# Fitting a minibinder to a lipocalin-like surface

How can a helical binder cover aromatic and aliphatic side chains while satisfying the polar groups scattered among them? That is the problem posed by this site, made of strands and loops, on a lipocalin-like domain-containing protein from Dyadobacter. All structures and binding outcomes here are computed, not measured.

Target: MRKLAILFFALGIFSCKKDKESFAPENYLFSAEKNDEKWTGTTEISLQAPDSDTLTLLFKANNSNEVLWVKIKFNEIGSYPLKGNQAGYYSTVGGDVISSNYVMANGDVGHLTVTKYNPAQKLIEGTFDISLTKQYANPENNINILKFANGCFKWKLLK

Starting binder, 82 residues: SDDEEIKNFSMIDLMNLMAKVDDPEMQDRLKKLVDKIQEIAEKLKDPDISPEERAEYLRQLRPLIREYRALKRKYEEQARRQ

The predicted pose of the binder on its target:
């Protein structure tokens, strides 16, 4: 992965909200709103194993100090309702200590949608909307719910 | 040598590995590592920690990091073999 390409796109020159107009995120970027604030970064997608249909998506922001993760049983283009251990969020201080962790609790709703899948190019695009409940924060905070809205991503699968 | 093991450790990488793993046994081992490493990391952030306390916590941390790296290698081998 080239540093110049990452820096060029990390400067916020792309927008997932314009995806319907033919502008798409670069190969591994995402955009969303986190509690109504713009929240952007890079996407990592991995398979558990080559013959597995479980796909794990990591949406990494703030120098990877914040990660929203999603796990789905991948079946190409479609809608994936999320529950239980299929999504979560954590943050760290400098990558050393966990500062917060949010999980899907009863009543939380989550969806990830794959809108484009090109196996020849190993390309996946999609959207997400996810609500999570605080499990842990140190220092304590007043943010009991994280709502990730209008999420969209584009990424190529790596073998 | 031991300093290199600790310098290159990232809680981000450990948490990302735990999110990727589906094997219940490996998930459980990673969760226990997260809990133990988090406790030690919080102690090491105390600005008033004595040099003796710091050395002891680093001594406890090294085998946990080694176990994490062994689990990571096992995961990477499983992902590659298929």
């Amino acid at each position: 992965m080239r540093k110049l390409a990452i820096l060029f796109f990390a400067l916020g020159i792309f927008s997932c909200k314009k995806d319907k107009e033919s502008f798409a995120p670069e190969n591994y970027l995402f955009s969303a709103e986190k509690n109504d604030e713009k929240w952007t970064g890079t996407t990592e997608i991995s398979l558990q194993a080559p013959d597995s249909d479980t796909l794990t998506l990591l949406f990494k922001a703030n120098n990877s100090n914040e990660v929203l993760w999603v796990k789905i049983k991948f079946n190409e283009i479609g809608s994936y309702p999320l529950k239980g251990n299929q999504a979560g969020y954590y943050s760290t201080v400098g990558g050393d200590v966990i500062s917060s962790n949010y999980v899907m609790a009863n009543g939380d709703v989550g969806h990830l949608t794959v809108t484009k899948y090109n196996p020849a190019q190993k390309l996946i695009e999609g959207t997400f909307d996810i609500s999570l409940t605080k499990q842990y924060a140190n220092p304590e905070n007043n943010i009991n719910i994280l709502k990730f809205a209008n999420g969209c991503f584009k990424w190529k699968l790596l073998k | 040598s031991d300093d290199e093991e600790i310098k290159n450790f990232s809680m981000i990488d450990l948490m990302n590995l735990m999110a990727k793993v589906d094997d219940p046994e490996m998930q459980d081992r990673l969760k226990k590592l997260v809990d133990k490493i988090q406790e030690i990391a919080e102690k090491l952030k105390d600005p008033d920690i004595s040099p003796e306390e710091r050395a002891e916590y680093l001594r406890q941390l090294r085998p946990l990091i080694r176990e994490y790296r062994a689990l990571k290698r096992k995961y990477e081998e499983q992902a590659r073999r298929q």

Each mutant is compared with the parent sequence, meaning the best design so far. Swaps are always in the binder.

## Helix 3 and the loop before it

Gln38, in helix 3, packs on the target's Ile98 and hydrogen-bonds to its backbone and to Tyr136. Q38I: keep or toss?

Result: Toss; predicted binding is far worse, and no reliable pose emerges. Isoleucine cannot replace the amide's hydrogen bonds, which probably matter here.

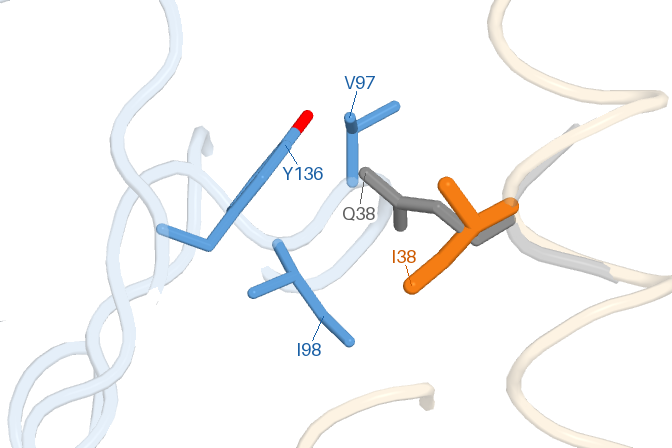
Q38I laid onto the parent's pose near target Val97, Ile98 and Tyr136, with the old side chain gray, the new one orange and target residues blue. Each close-up shows one of several predicted models, with close polar atoms joined by dashes; a bond that most other predictions lack is treated as absent in the text.

Asp22, in a loop, hydrogen-bonds to the target's Thr54 and forms a salt bridge with Lys71. Tyr75, in helix 4, grazes target Leu47 and Gln48. Should we expect D22E with Y75E to boost binding?

Result: No, expect a steep decline. The model cannot place this mutant with confidence, and we cannot separate the two swaps.

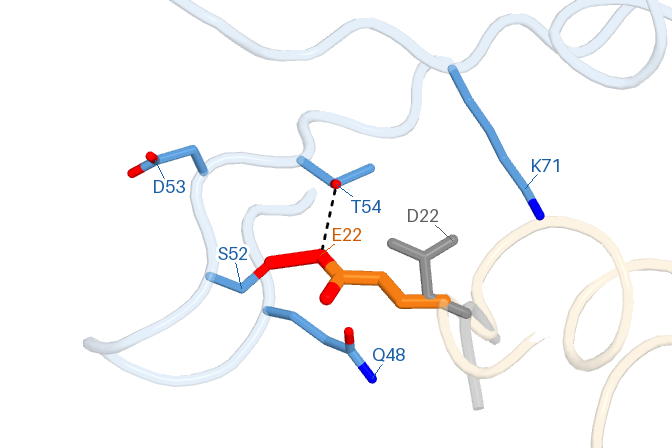
D22E near target Gln48, Ser52, Asp53, Thr54 and Lys71.

So if we introduce D22L, giving up that hydrogen bond and salt bridge, does binding go down?

Result: No, it is predicted to hold steady. Leucine packs on the target's Gln48, Thr54 and Lys71, and its backbone bonds to Gln48. These contacts may offset the lost polar ones.

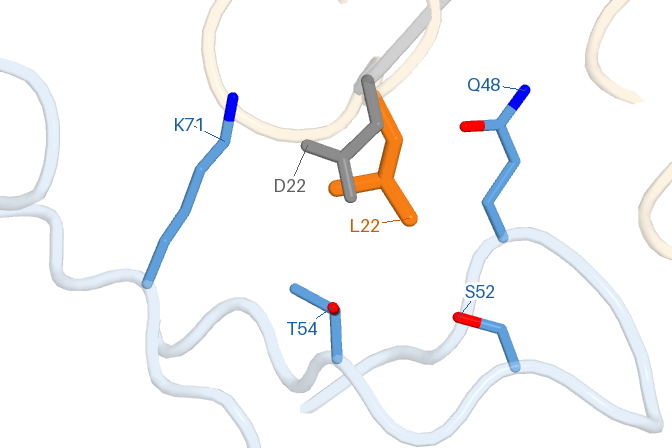
D22L beside target Gln48, Ser52, Thr54 and Lys71.

Lys45, in helix 3, rests on the target's Val97, while Asp22 still meets Thr54 and Lys71. True or false: D22E with K45R would outperform the parent sequence.

Result: True, by prediction, and both swaps carry forward. Glu22 loses the salt bridge but hydrogen-bonds to target Ser52 as well as Thr54, and Arg45 covers Val93 as well as Val97. Longer reach may help at either position. Since Glu22 is acceptable here, suspicion for the earlier collapse falls on Y75E.

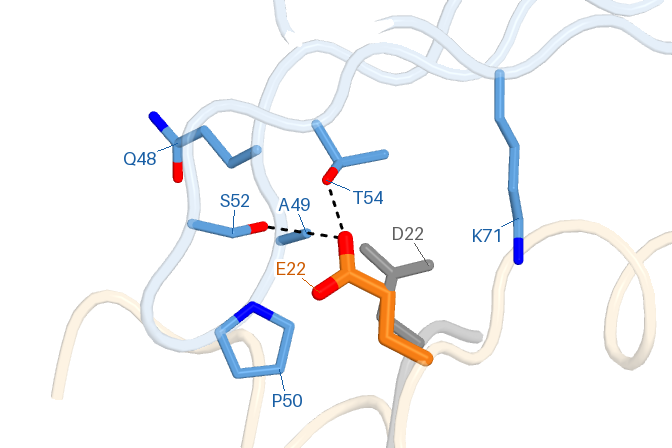
D22E among target Gln48, Ala49, Pro50, Ser52, Thr54 and Lys71.

## Helix 2 and the flanking contacts

In helix 2, Ile12 packs on the target's Ser64, Thr92 and Gly95, and Asn16 packs on Leu58 and hydrogen-bonds to Tyr90. Can we order I12E with N16E without worrying about losing binding?

Result: Yes, modelled binding stays level. Glu16 gains a salt bridge to target Lys60 but sits near the like-charged Glu44, which loses its bridge to the binder's Lys20. Gains and losses plausibly cancel.

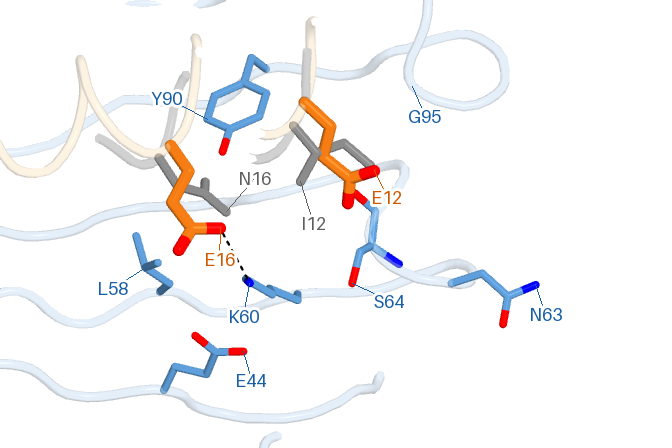
I12E and N16E with target Glu44, Leu58, Lys60, Asn63, Ser64, Tyr90 and Gly95.

Met11, in helix 2, lies on the target's Ile98 and bonds to Gly95, backbone to backbone. Ala41, in helix 3, touches target Val97. How does the mutant with M11N and A41K compare with its parent?

Result: It is predicted to bind more weakly. Asn11 keeps the Gly95 bond but leaves Ile98 for the target's Asp96, with which Lys41 forms a salt bridge. Lost hydrophobic packing may outweigh these polar gains.

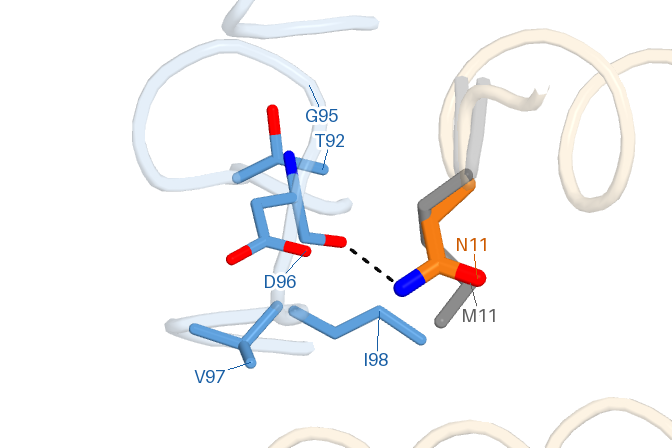
M11N near target Thr92, Gly95, Asp96, Val97 and Ile98.

Ala19, in helix 2, packs on the target's Trp69, and its backbone bonds to Lys71. A19G: keep or toss?

Result: Toss; computed binding worsens sharply, leaving no trustworthy pose. Glycine removes the methyl group facing the tryptophan and may also loosen the helix.

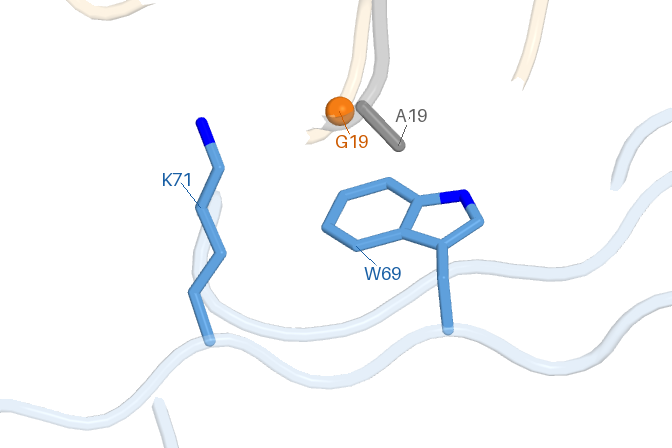
A19G laid onto the parent's pose by target Trp69 and Lys71.

In helix 4, Tyr75 brushes the target's Gln48, and Ala79 brushes Gln48 and Pro50. Should we expect a boost from Y75W with A79E?

Result: No, expect no change. Trp75 still only skims target Gln48, and Glu79 skims Lys159. Such glancing contacts probably contribute little.

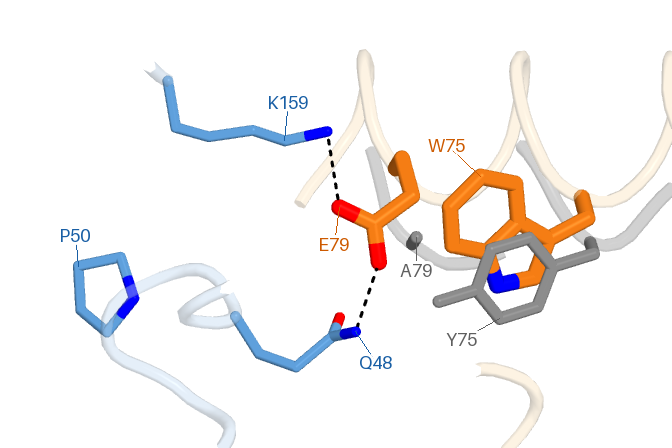
Y75W and A79E with target Gln48, Pro50 and Lys159.

Ile12 still rests on the target's Ser64, Thr92 and Gly95, its backbone bonded to Tyr90. If we introduce I12T, does binding go down?

Result: No, the prediction goes up, and this becomes the parent sequence. Thr12 retains the backbone bond and adds a hydrogen bond to target Thr92. A small hydroxyl-bearing side chain seems to suit these polar neighbors.

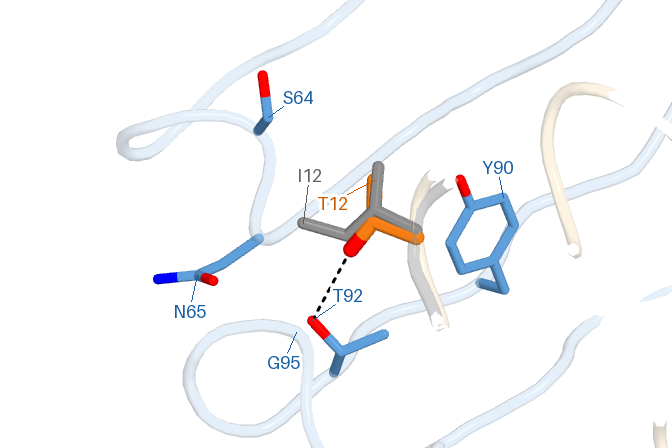
I12T among target Ser64, Asn65, Tyr90, Thr92 and Gly95.

## Around the target's Tyr90 and Ile98, and out to the rim

Met15, in helix 2, packs on the target's Tyr90 and Ile98, and the terminal Gln82 on Pro50. True or false: M15K with Q82E would outperform the parent.

Result: False, it is predicted to underperform badly. Both residues keep their packing partners, and Lys15 adds a hydrogen bond to target Asn101. Putting charge against a hydrophobic patch is a plausible cost, although Q82E could share the blame.

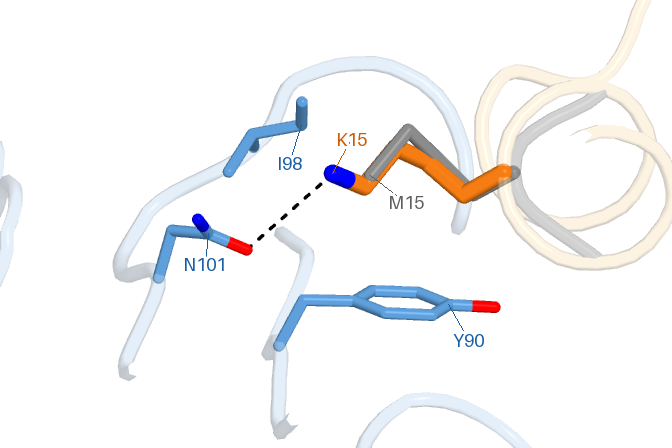
M15K near target Tyr90, Ile98 and Asn101.

Gln38 now packs on the target's Val97 and Ile98, still bonded to the latter's backbone. Can we safely order Q38F?

Result: No, predicted binding plunges, with no dependable pose. Like isoleucine, phenylalanine offers no side-chain hydrogen bond, strengthening the case that this position needs one.

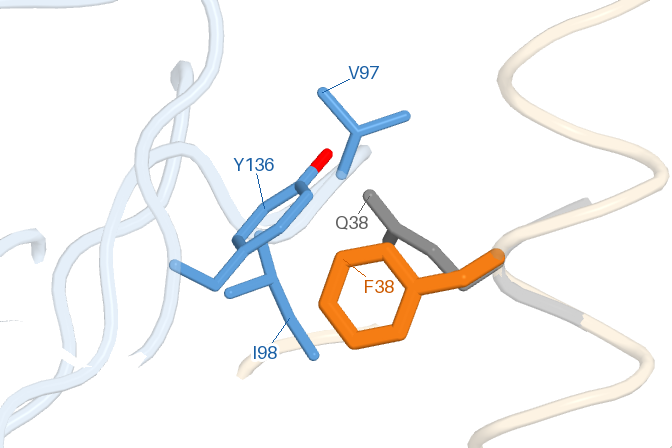
Q38F laid onto the parent's pose near target Val97, Ile98 and Tyr136.

Met18, in helix 2, only just reaches the target's Lys71. How does the M18F mutant compare?

Result: In the model it binds much as the parent does. Phe18 makes no lasting target contact, so the ring apparently has nothing to add.

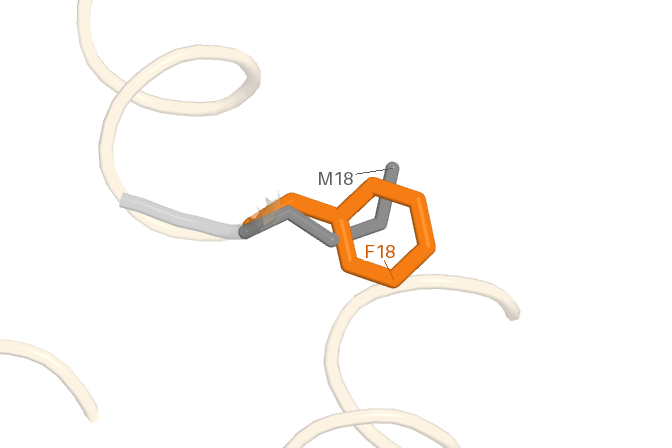
M18F, with no target residue close enough to draw.

Return to Ala19, against the target's Trp69 and backbone-bonded to Lys71. A19I: keep or toss?

Result: Keep; predicted binding improves, giving a new parent sequence. Ile19 preserves both contacts and also reaches target Tyr90. The progression from glycine through alanine to isoleucine suggests a hydrophobic space worth filling.

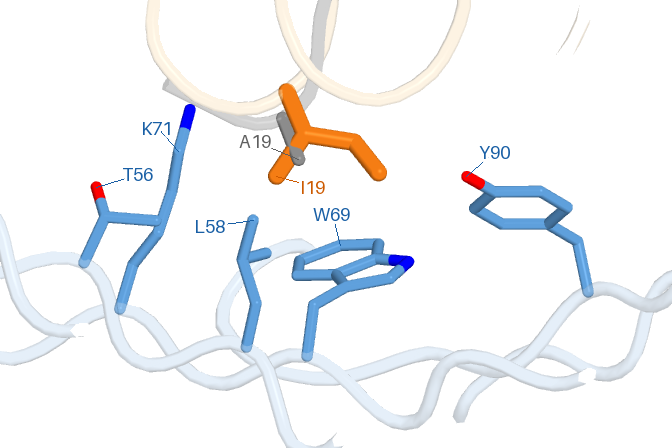
A19I among target Thr56, Leu58, Trp69, Lys71 and Tyr90.

Lys20, in helix 2, forms a salt bridge with the target's Glu44 and packs on Thr56. Gln78, in helix 4, has no consistent contact. Should K20L with Q78W boost binding?

Result: No, expect about the same. Leu20 keeps target Thr56 without the bridge, and Trp78 grazes Ala49. The bridge appears dispensable, at least in this pairing.

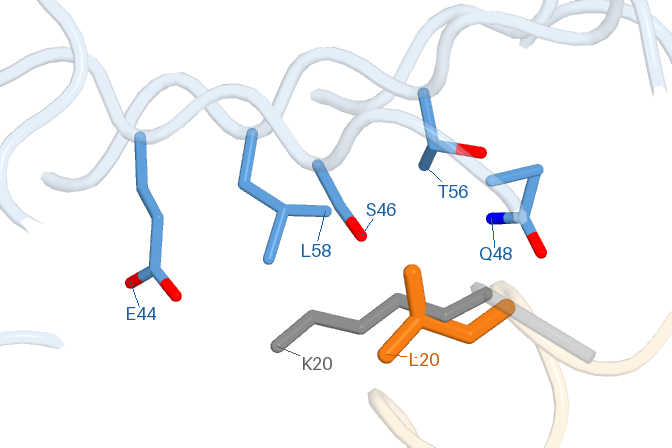
K20L near target Glu44, Ser46, Gln48, Thr56 and Leu58.

Val21, in the loop after helix 2, lightly touches the target's Gln48 and Lys71. If we introduce V21A, does binding drop?

Result: No, it is computed to hold steady. Ala21 bonds to target Lys71 through its backbone, so the side chain probably matters little.

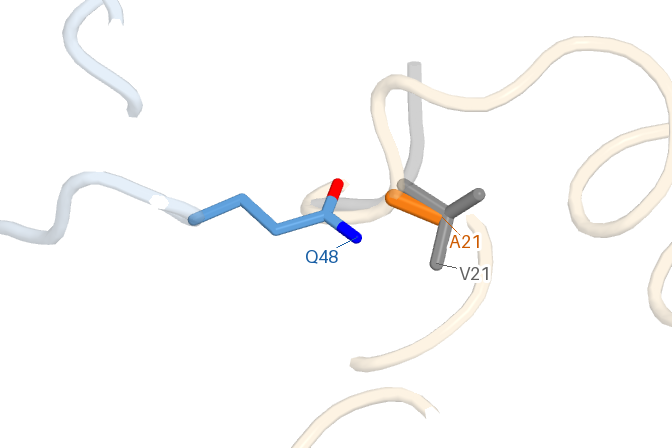
V21A near target Gln48.

Ala41 sits at the fringe of the target's Asp96 and Val97. True or false: A41K alone would outperform the parent.

Result: False, the prediction is a tie. Lys41 and the binder's Arg45 both form salt bridges to target Asp96, to no evident benefit. This points to M11N as the earlier liability, although the parent has since changed.

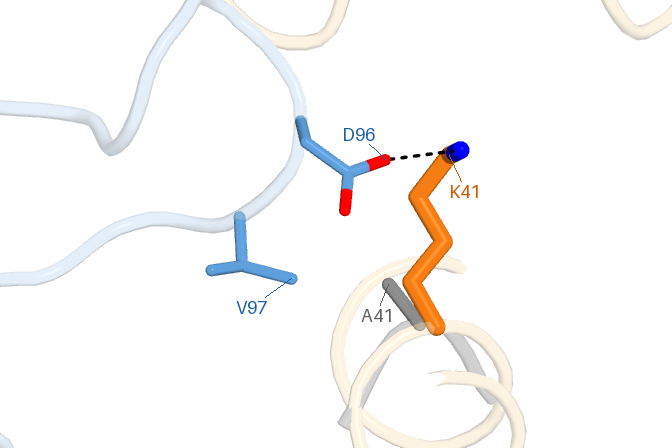
A41K beside target Asp96 and Val97.

Met15 still covers the target's Tyr90 and Ile98. Can we order M15V without losing binding?

Result: Yes, predicted binding is unaffected. Val15 keeps both contacts. Set beside the lysine mutant, this suggests that being nonpolar matters more here than length.

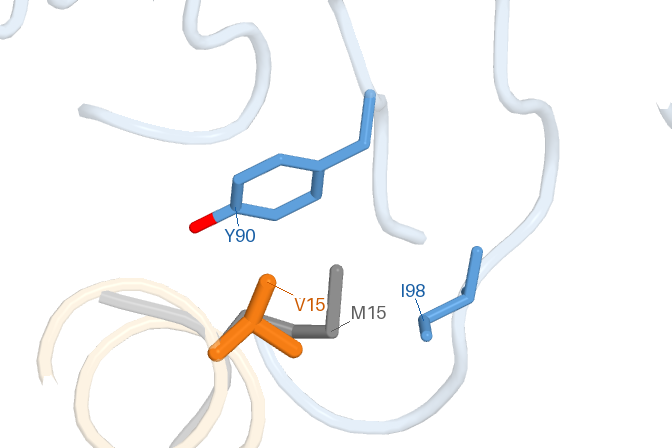
M15V against target Tyr90 and Ile98.

## The whole interface

The best design carries I12T, A19I, D22E and K45R. It is predicted to bind far better than the start, with a confidently modelled interface.

Final binder: SDDEEIKNFSMTDLMNLMIKVEDPEMQDRLKKLVDKIQEIAEKLRDPDISPEERAEYLRQLRPLIREYRALKRKYEEQARRQ

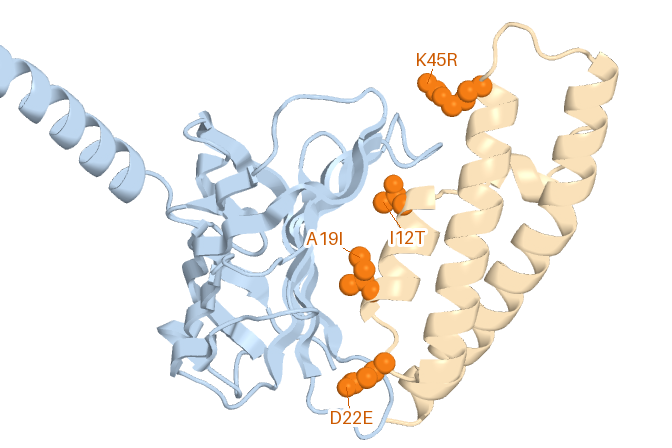
The final complex, target pale blue and binder pale orange, with side chains that differ from the start as orange spheres.

What does this target want? The predictions favor a nonpolar face on the binder's helix 2: methionine at 11 against target Ile98, methionine or valine at 15 against Tyr90 and Ile98, and isoleucine at 19 against Trp69 and Tyr90.

Around that face, they favor Gln38 bonded to the target's Ile98 backbone, and threonine at 12, although its bond to target Thr92 is absent from the final model. Glu22 and Arg45 are favored as a pair, meeting target Ser52 and Val97 respectively.

The predictions argue against hydrophobic replacements for Gln38 and glycine at 19, and less certainly against asparagine at 11, lysine at 15 and glutamate at 75. Extra salt bridges and larger rings at the rim bring no computed gain.